# Reading a nanobody interface on the toxin YoeB

The surface of YoeB covered here spans two helices and the neighboring strands, where nonpolar side chains lie among lysines, arginines and glutamates. This YoeB toxin comes from the Patescibacteria group, and the binder is a 119-residue nanobody. Every complex described is a computed model, and every binding outcome is a prediction from those models, not a measurement.

Target sequence: MELRFTTSFEAEHKKITRGNDPLKRKIKKQLRLLLANINHPSLRLHKLASGLFWSISIDKSVRALIIIEKEWIYVYHIGKHEDVY

Starting nanobody: EVQLVESGGGVVQPGGSLRLSCAASGFSFDLAELYWYRQAAGIERELIASIDIFEDPKYVDSVKGRFTISRDNSENTMYLQMNSLRAEDTGLYYCATYVPRGPDTIEVWGQGTLVTVSS

Predicted starting complex, target first:
Amino acid sequence: MELRFTTSFEAEHKKITRGNDPLKRKIKKQLRLLLANINHPSLRLHKLASGLFWSISIDKSVRALIIIEKEWIYVYHIGKHEDVY
Amino acid sequence: EVQLVESGGGVVQPGGSLRLSCAASGFSFDLAELYWYRQAAGIERELIASIDIFEDPKYVDSVKGRFTISRDNSENTMYLQMNSLRAEDTGLYYCATYVPRGPDTIEVWGQGTLVTVSS
Repeated sequence: MELRFTTSFEAEHKKITRGNDPLKRKIKKQLRLLLANINHPSLRLHKLASGLFWSISIDKSVRALIIIEKEWIYVYHIGKHEDVY
Repeated sequence: EVQLVESGGGVVQPGGSLRLSCAASGFSFDLAELYWYRQAAGIERELIASIDIFEDPKYVDSVKGRFTISRDNSENTMYLQMNSLRAEDTGLYYCATYVPRGPDTIEVWGQGTLVTVSS
């Protein structure tokens, strides 16, 4: 199982982490947890109503949207709750 | 523009050391898995080391214990510390990565830096 990042994630990640090294580290921690144990409680994994994306928690206000495939997990979006839904 | 530029190659005696650098630009370095390859004359390019976004390294057996891959995300630079060099380590050393480009992922390579281990 490997991670793939989209161009929209790269742009959003750059924007949200500018001047915010703690958030940058927390994103990496949550992505490592995702690969190690997708059911880890701190991820708060749930499927969105659209049926296309799953959501994982980065911190109290920031979430990432992913698509889960057999060989990899695509990380499509990141941002504050109101910005990603 | 995506670029990878290797440096640090040179001529060294067996048992010697070299440190290679791979300076990167034009992509999200901290989200990329990074690779070192080498190519000896008459042989296909071979993967020798990789380092993922979590800074966890992997090595092929022939370099394990002698080479150390690392990354400095603040300087957008990957390194290869090569110790206990042998004649068979002679070759062109390339850094490589994959970057997203629209719906696709493209493979990006540097120009290579030459390492010569002279007996």

Numbering runs sequentially along each chain, with no antibody scheme. At the start, the binding loop CDR1 lies against target F5 and the helix carrying F9, E10 and H13. CDR2 meets the target helix carrying K28 and R32, while CDR3 reaches target T6 and T7. Each variant mutates the best design so far.

## Where CDR1 meets the helices

The CDR1 variant D30S/L31G is predicted to impair binding severely. Binder D30 normally forms a salt bridge with target K24, and binder L31 rests against target F5, F9, E10 and H13. With both charge and bulk removed, the nanobody cannot be placed reliably, and the pair does not reveal which loss matters more.

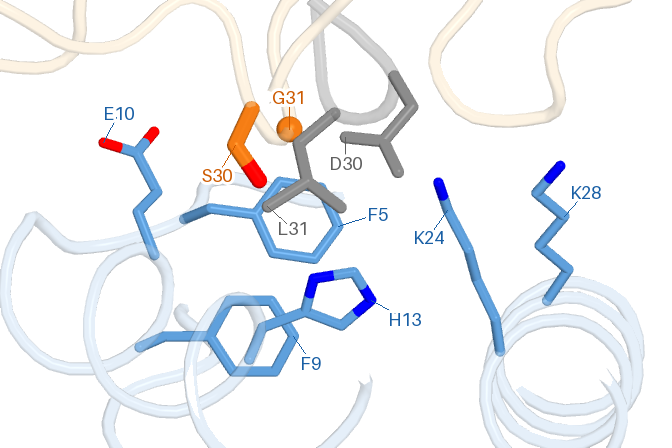
D30S/L31G is shown with old side chains in gray, new ones in orange, and target F5, F9, E10, H13, K24 and K28 in blue. In every panel, a dashed line is a polar contact in that particular model; the text follows the consensus of the predictions, so the two can differ.

L31N alone is predicted to impair binding greatly, and it yields no dependable bound model. Asparagine is close to leucine in size but polar, which suggests that the rings of target F5 and F9 favor a nonpolar partner.

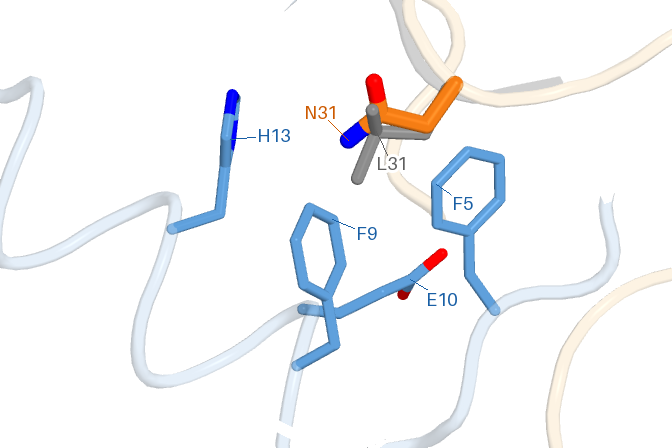
L31N is shown beside target F5, F9, E10 and H13.

## The CDR3 edge and the CDR2 patch

In CDR3, T105R is predicted to improve binding, giving a new best design so far. The threonine has no consistent partner, whereas the arginine lies against target R4 on a strand. Both are positive, but arginines can stack their flat guanidinium groups, so the added packing may outweigh the repulsion.

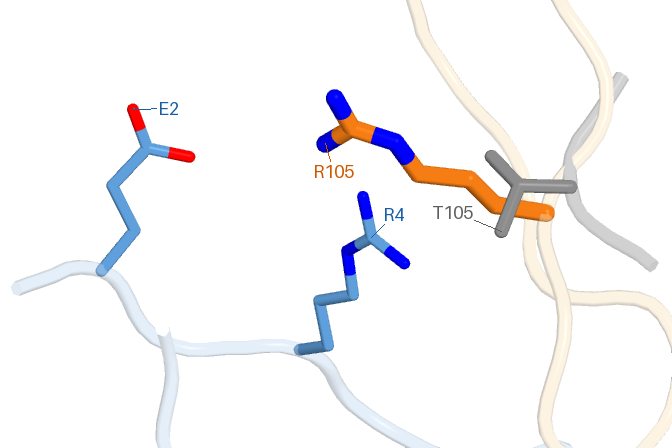
T105R is shown near target E2 and R4.

D56Y, in CDR2, is predicted to impair binding. The aspartate pairs with target R32, while tyrosine finds no lasting contact, and the backbone hydrogen bond between binder F54 and that arginine also disappears. A negative charge appears useful here.

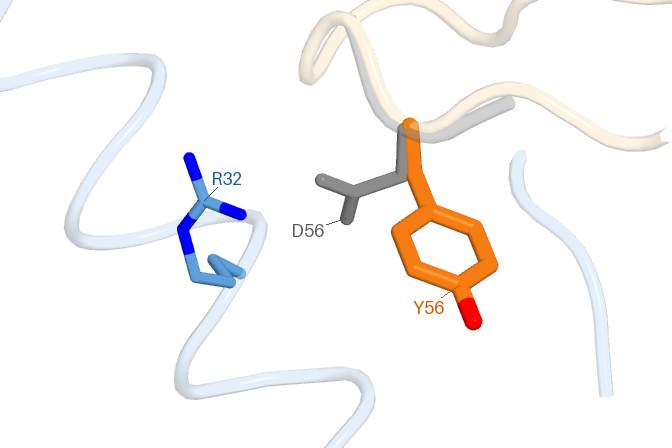
D56Y is shown with target R32.

Mutating two CDR2 neighbors, I53D/F54Q, is predicted to impair binding sharply. Binder I53 ordinarily touches target F5 and K28, and binder F54 covers target K28, L31, R32 and L35. The polar pair leaves no trustworthy bound arrangement, plausibly because it cannot replace that nonpolar packing.

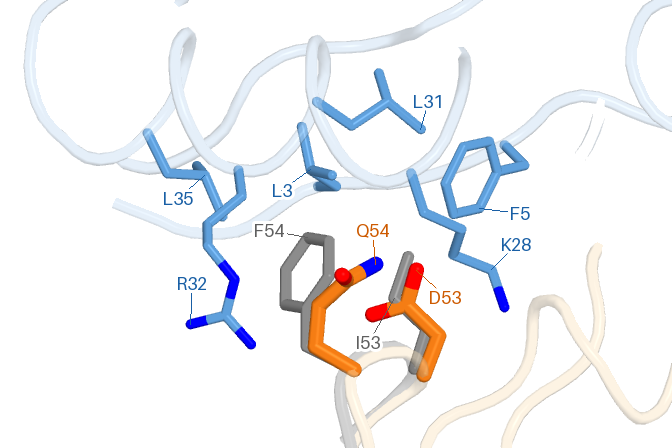
I53D/F54Q is laid onto the earlier design's pose, with target L3, F5, K28, L31, R32 and L35.

F54I is predicted to impair binding greatly. Isoleucine keeps the position hydrophobic, yet the nanobody's placement becomes uncertain. A short, branched side chain probably cannot span the target's leucines and the long stems of K28 and R32 as the ring does.

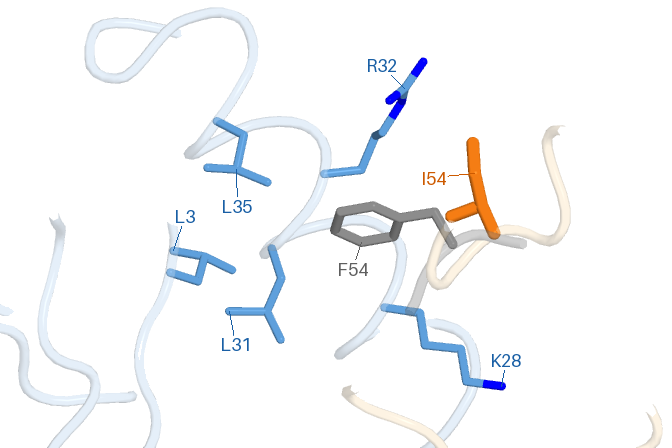
F54I is shown among target L3, K28, L31, R32 and L35.

## Nonpolar contacts and their charged neighbors

Back in CDR1, L31F is predicted to impair binding. The ring still meets target F5, F9 and H13, but trades E10 for K28. Elsewhere, binder S28 loses a hydrogen bond to target E10, binder D30 its salt bridge, and binder P100 its contact with target F5. The extra bulk may displace the surrounding loops.

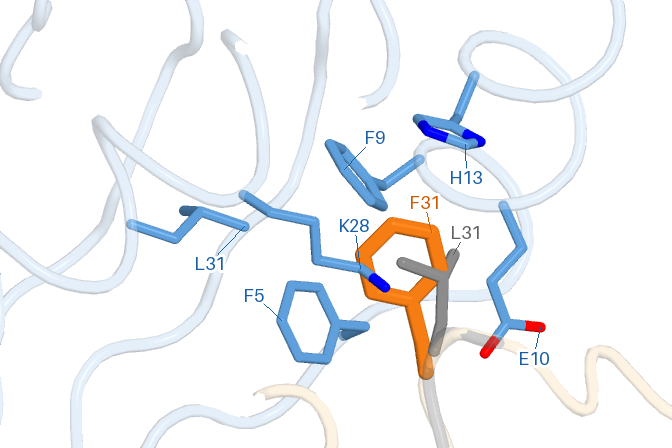
L31F is shown with target F5, F9, E10, H13, K28 and L31.

The CDR2 mutation F54L is predicted to impair binding severely. Leucine, like isoleucine, gives no convincing model of the complex. Since moving the branch point does not help, phenylalanine's size and flat face are the likely advantages.

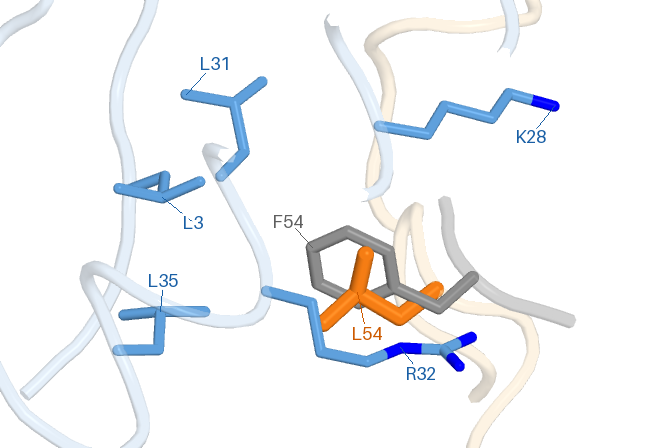
F54L is shown against target L3, K28, L31, R32 and L35.

On its own, D30S is predicted to impair binding. Serine only grazes target H13 and K28, giving up the salt bridge to target K24 and the backbone hydrogen bond with K28. The penalty is smaller than for D30S/L31G, hinting that the lost leucine adds to the damage there.

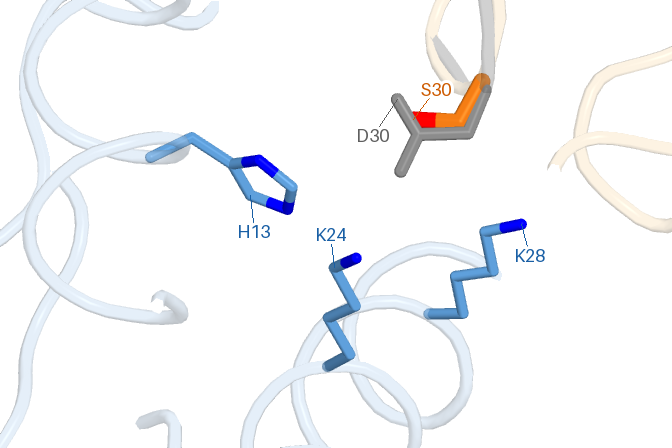
D30S is shown near target H13, K24 and K28.

Reversing a CDR3 charge with R105E is predicted to impair binding, so arginine stays. Glutamate does form a salt bridge with target R4, but the arginine's packing goes, as do the hydrogen bond from binder S28 to target E10 and the contact of binder P100 with target T6. The charge pair apparently does not repay these losses.

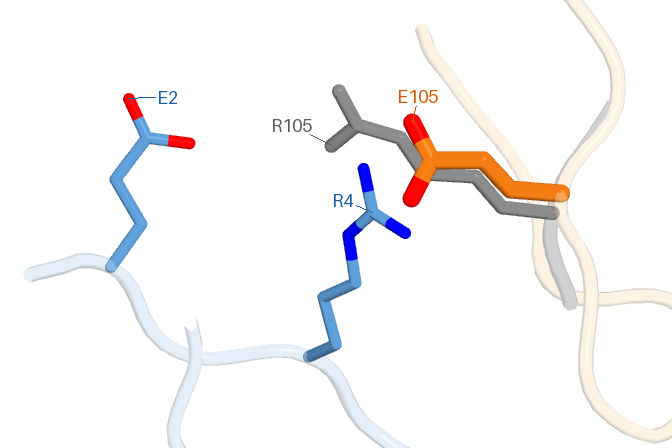
R105E is shown beside target E2 and R4.

## Along the faces of the helices

S28N, in CDR1, is predicted to improve binding and joins T105R in the best design so far. Serine hydrogen-bonds to target E10; asparagine stays against that residue, bonds to its backbone and also bonds to target H13. Bridging adjacent helical turns may explain the gain, even though binder D30 and F54 lose backbone hydrogen bonds with target K28 and R32.

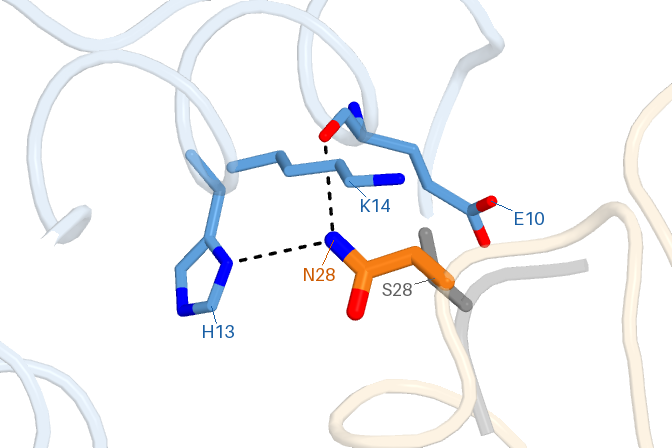
S28N is shown with target E10, H13 and K14.

D30E is predicted to impair binding greatly. Glutamate keeps the salt bridge with target K24 and presses against it, but binder N28 loses its hydrogen bonds to target E10 and H13. One extra methylene may be enough to shift CDR1, so length seems to matter alongside charge.

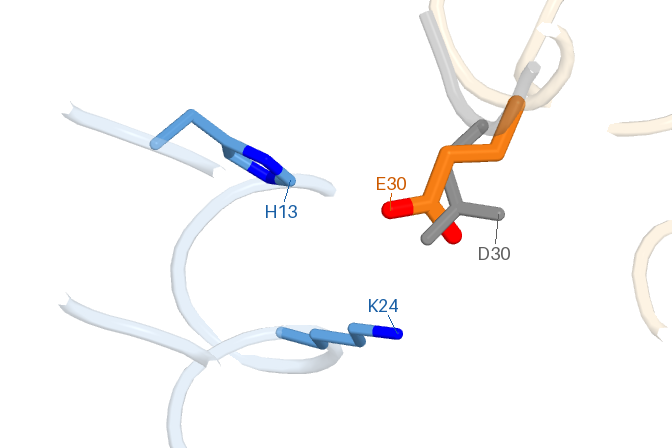
D30E is shown near target H13 and K24.

Together, L31N/P103M are predicted to impair binding severely. In CDR3, methionine settles against target Y74 and Y76, where proline only brushes Y74. Binder N31 hydrogen-bonds to target E10 but leaves F9 and H13. Some hydrogen bonds form elsewhere, while binder P100 loses target T6 and T7. The earlier L31N result makes that mutation the likelier cause.

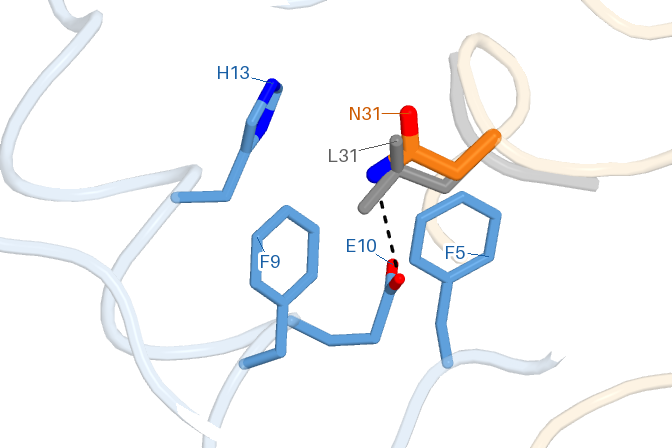
L31N is shown among target F5, F9, E10 and H13.

In CDR2, F54E is predicted to impair binding sharply, with no reliable complex emerging. Target K28 and R32 might seem good partners for glutamate, but this position apparently needs to cover their hydrocarbon stems and the adjacent leucines.

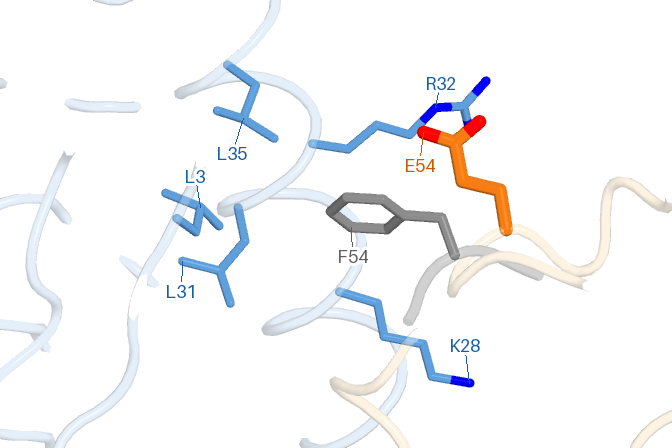
F54E is shown with target L3, K28, L31, R32 and L35.

N28Y/P100R is predicted to leave binding about the same and is not carried forward. Tyrosine lies along target E10, H13 and K14 and retains a hydrogen bond to H13. Arginine only skims target F5 and T7, replacing proline's close fit with T6, T7 and E10. Binder E55 gains a salt bridge to target K28 as backbone hydrogen bonds in CDR2 rearrange. Gains and losses may cancel, but neither mutation is isolated.

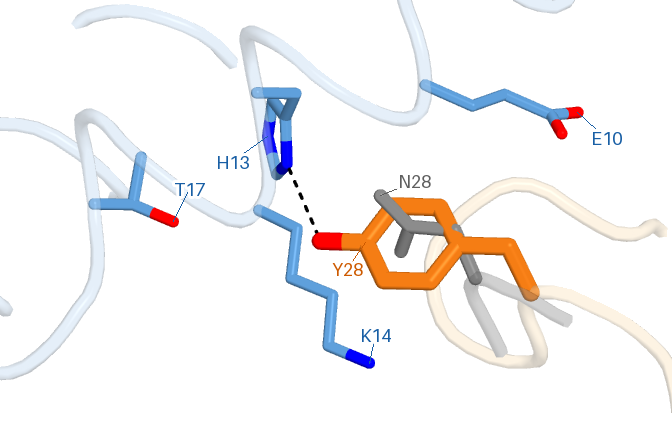
N28Y is shown beside target E10, H13, K14 and T17.

N28G is predicted to impair binding. Glycine offers only a backbone hydrogen bond with target E10, losing the packing there and the bond to H13. This supports a role for a side chain that reaches the histidine.

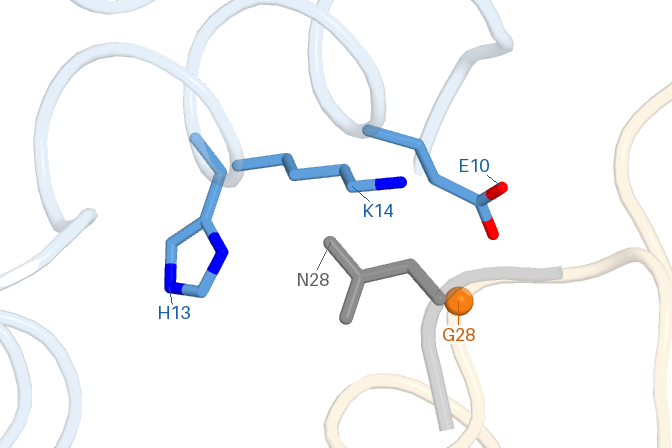
N28G is shown with target E10, H13 and K14.

## From the second helix to the strands

The combination I53Y/P103R is predicted to improve binding and becomes the best design so far. In CDR2, tyrosine preserves isoleucine's contacts, adds packing against target K28 and L31, and hydrogen-bonds to the K28 backbone. In CDR3, arginine replaces proline's glancing contact by lying against target Y74 and Y76 and pairing with E69. Binder F54 also gains target L3 and a backbone hydrogen bond with R32, and binder E55 pairs with target K28. Either mutation, or both, could supply the benefit.

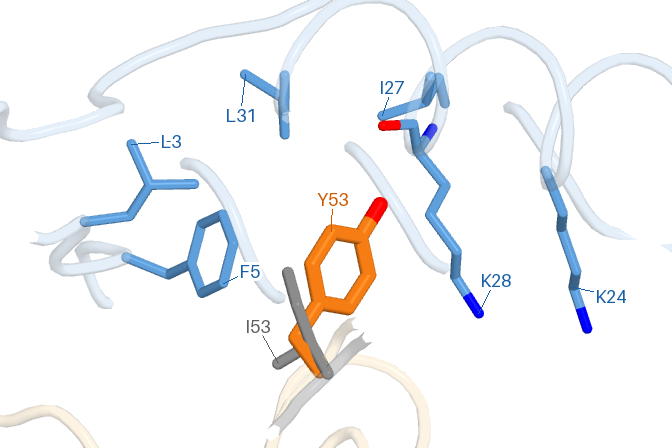
I53Y is shown among target L3, F5, K24, I27, K28 and L31.

D56Q/G102Q is predicted to impair binding. Binder Q56 loses the salt bridge with target R32, and binder F54 its backbone bond to that residue, echoing D56Y. In CDR3, Q102 retains a hydrogen bond with target T7 but lacks glycine's backbone-to-backbone link. Both changes may contribute.

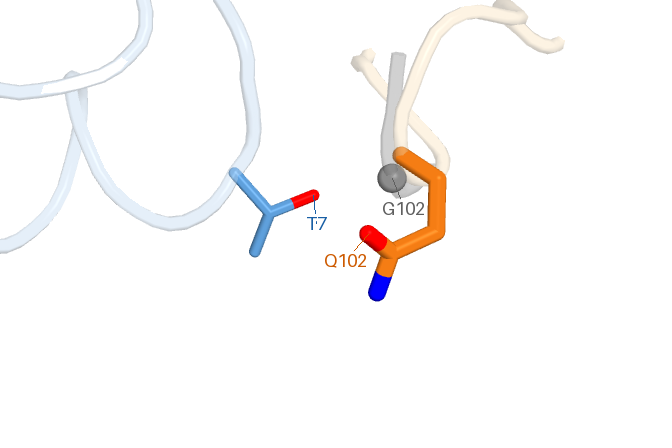
G102Q is shown beside target T7.

## The whole interface

The best design overall carries S28N/I53Y/P103R/T105R. It is predicted to bind far better than the starting nanobody, and its interface is modeled with confidence.

Final nanobody: EVQLVESGGGVVQPGGSLRLSCAASGFNFDLAELYWYRQAAGIERELIASIDYFEDPKYVDSVKGRFTISRDNSENTMYLQMNSLRAEDTGLYYCATYVPRGRDRIEVWGQGTLVTVSS

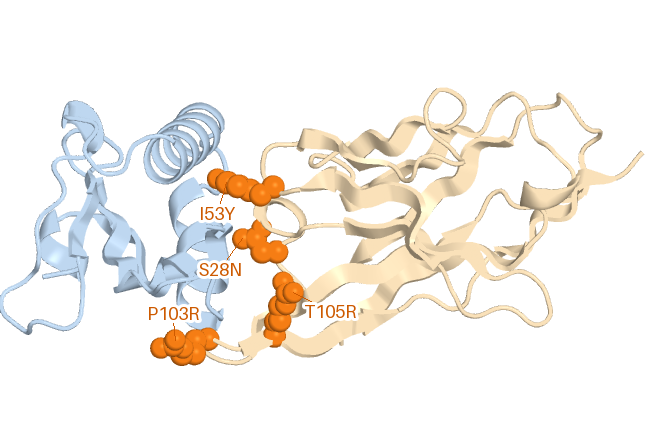
The final complex shows the target in pale blue and the binder in pale orange, with side chains that differ from the start as orange spheres.

The predictions favor a nonpolar center, with binder L31 against target F5 and F9, and binder F54 across the helix bearing target L31 and L35. Around it they favor aspartates at binder positions 30 and 56, facing target K24 and R32, and a side chain such as asparagine at position 28 that hydrogen-bonds to target H13. Binder Y53 and R103 are favored as a pair, extending packing over the helix and strands. Binder R105 suits target R4 despite their like charges, while binder P100 and G102 hold CDR3 against target T7 in the model.

The changes to avoid, on these predictions, are polar or bulkier residues at binder position 31, aliphatic or polar replacements for F54, removal of either aspartate's charge, and a longer acid at position 30. A new or preserved salt bridge is best judged together with the packing and hydrogen bonds around it.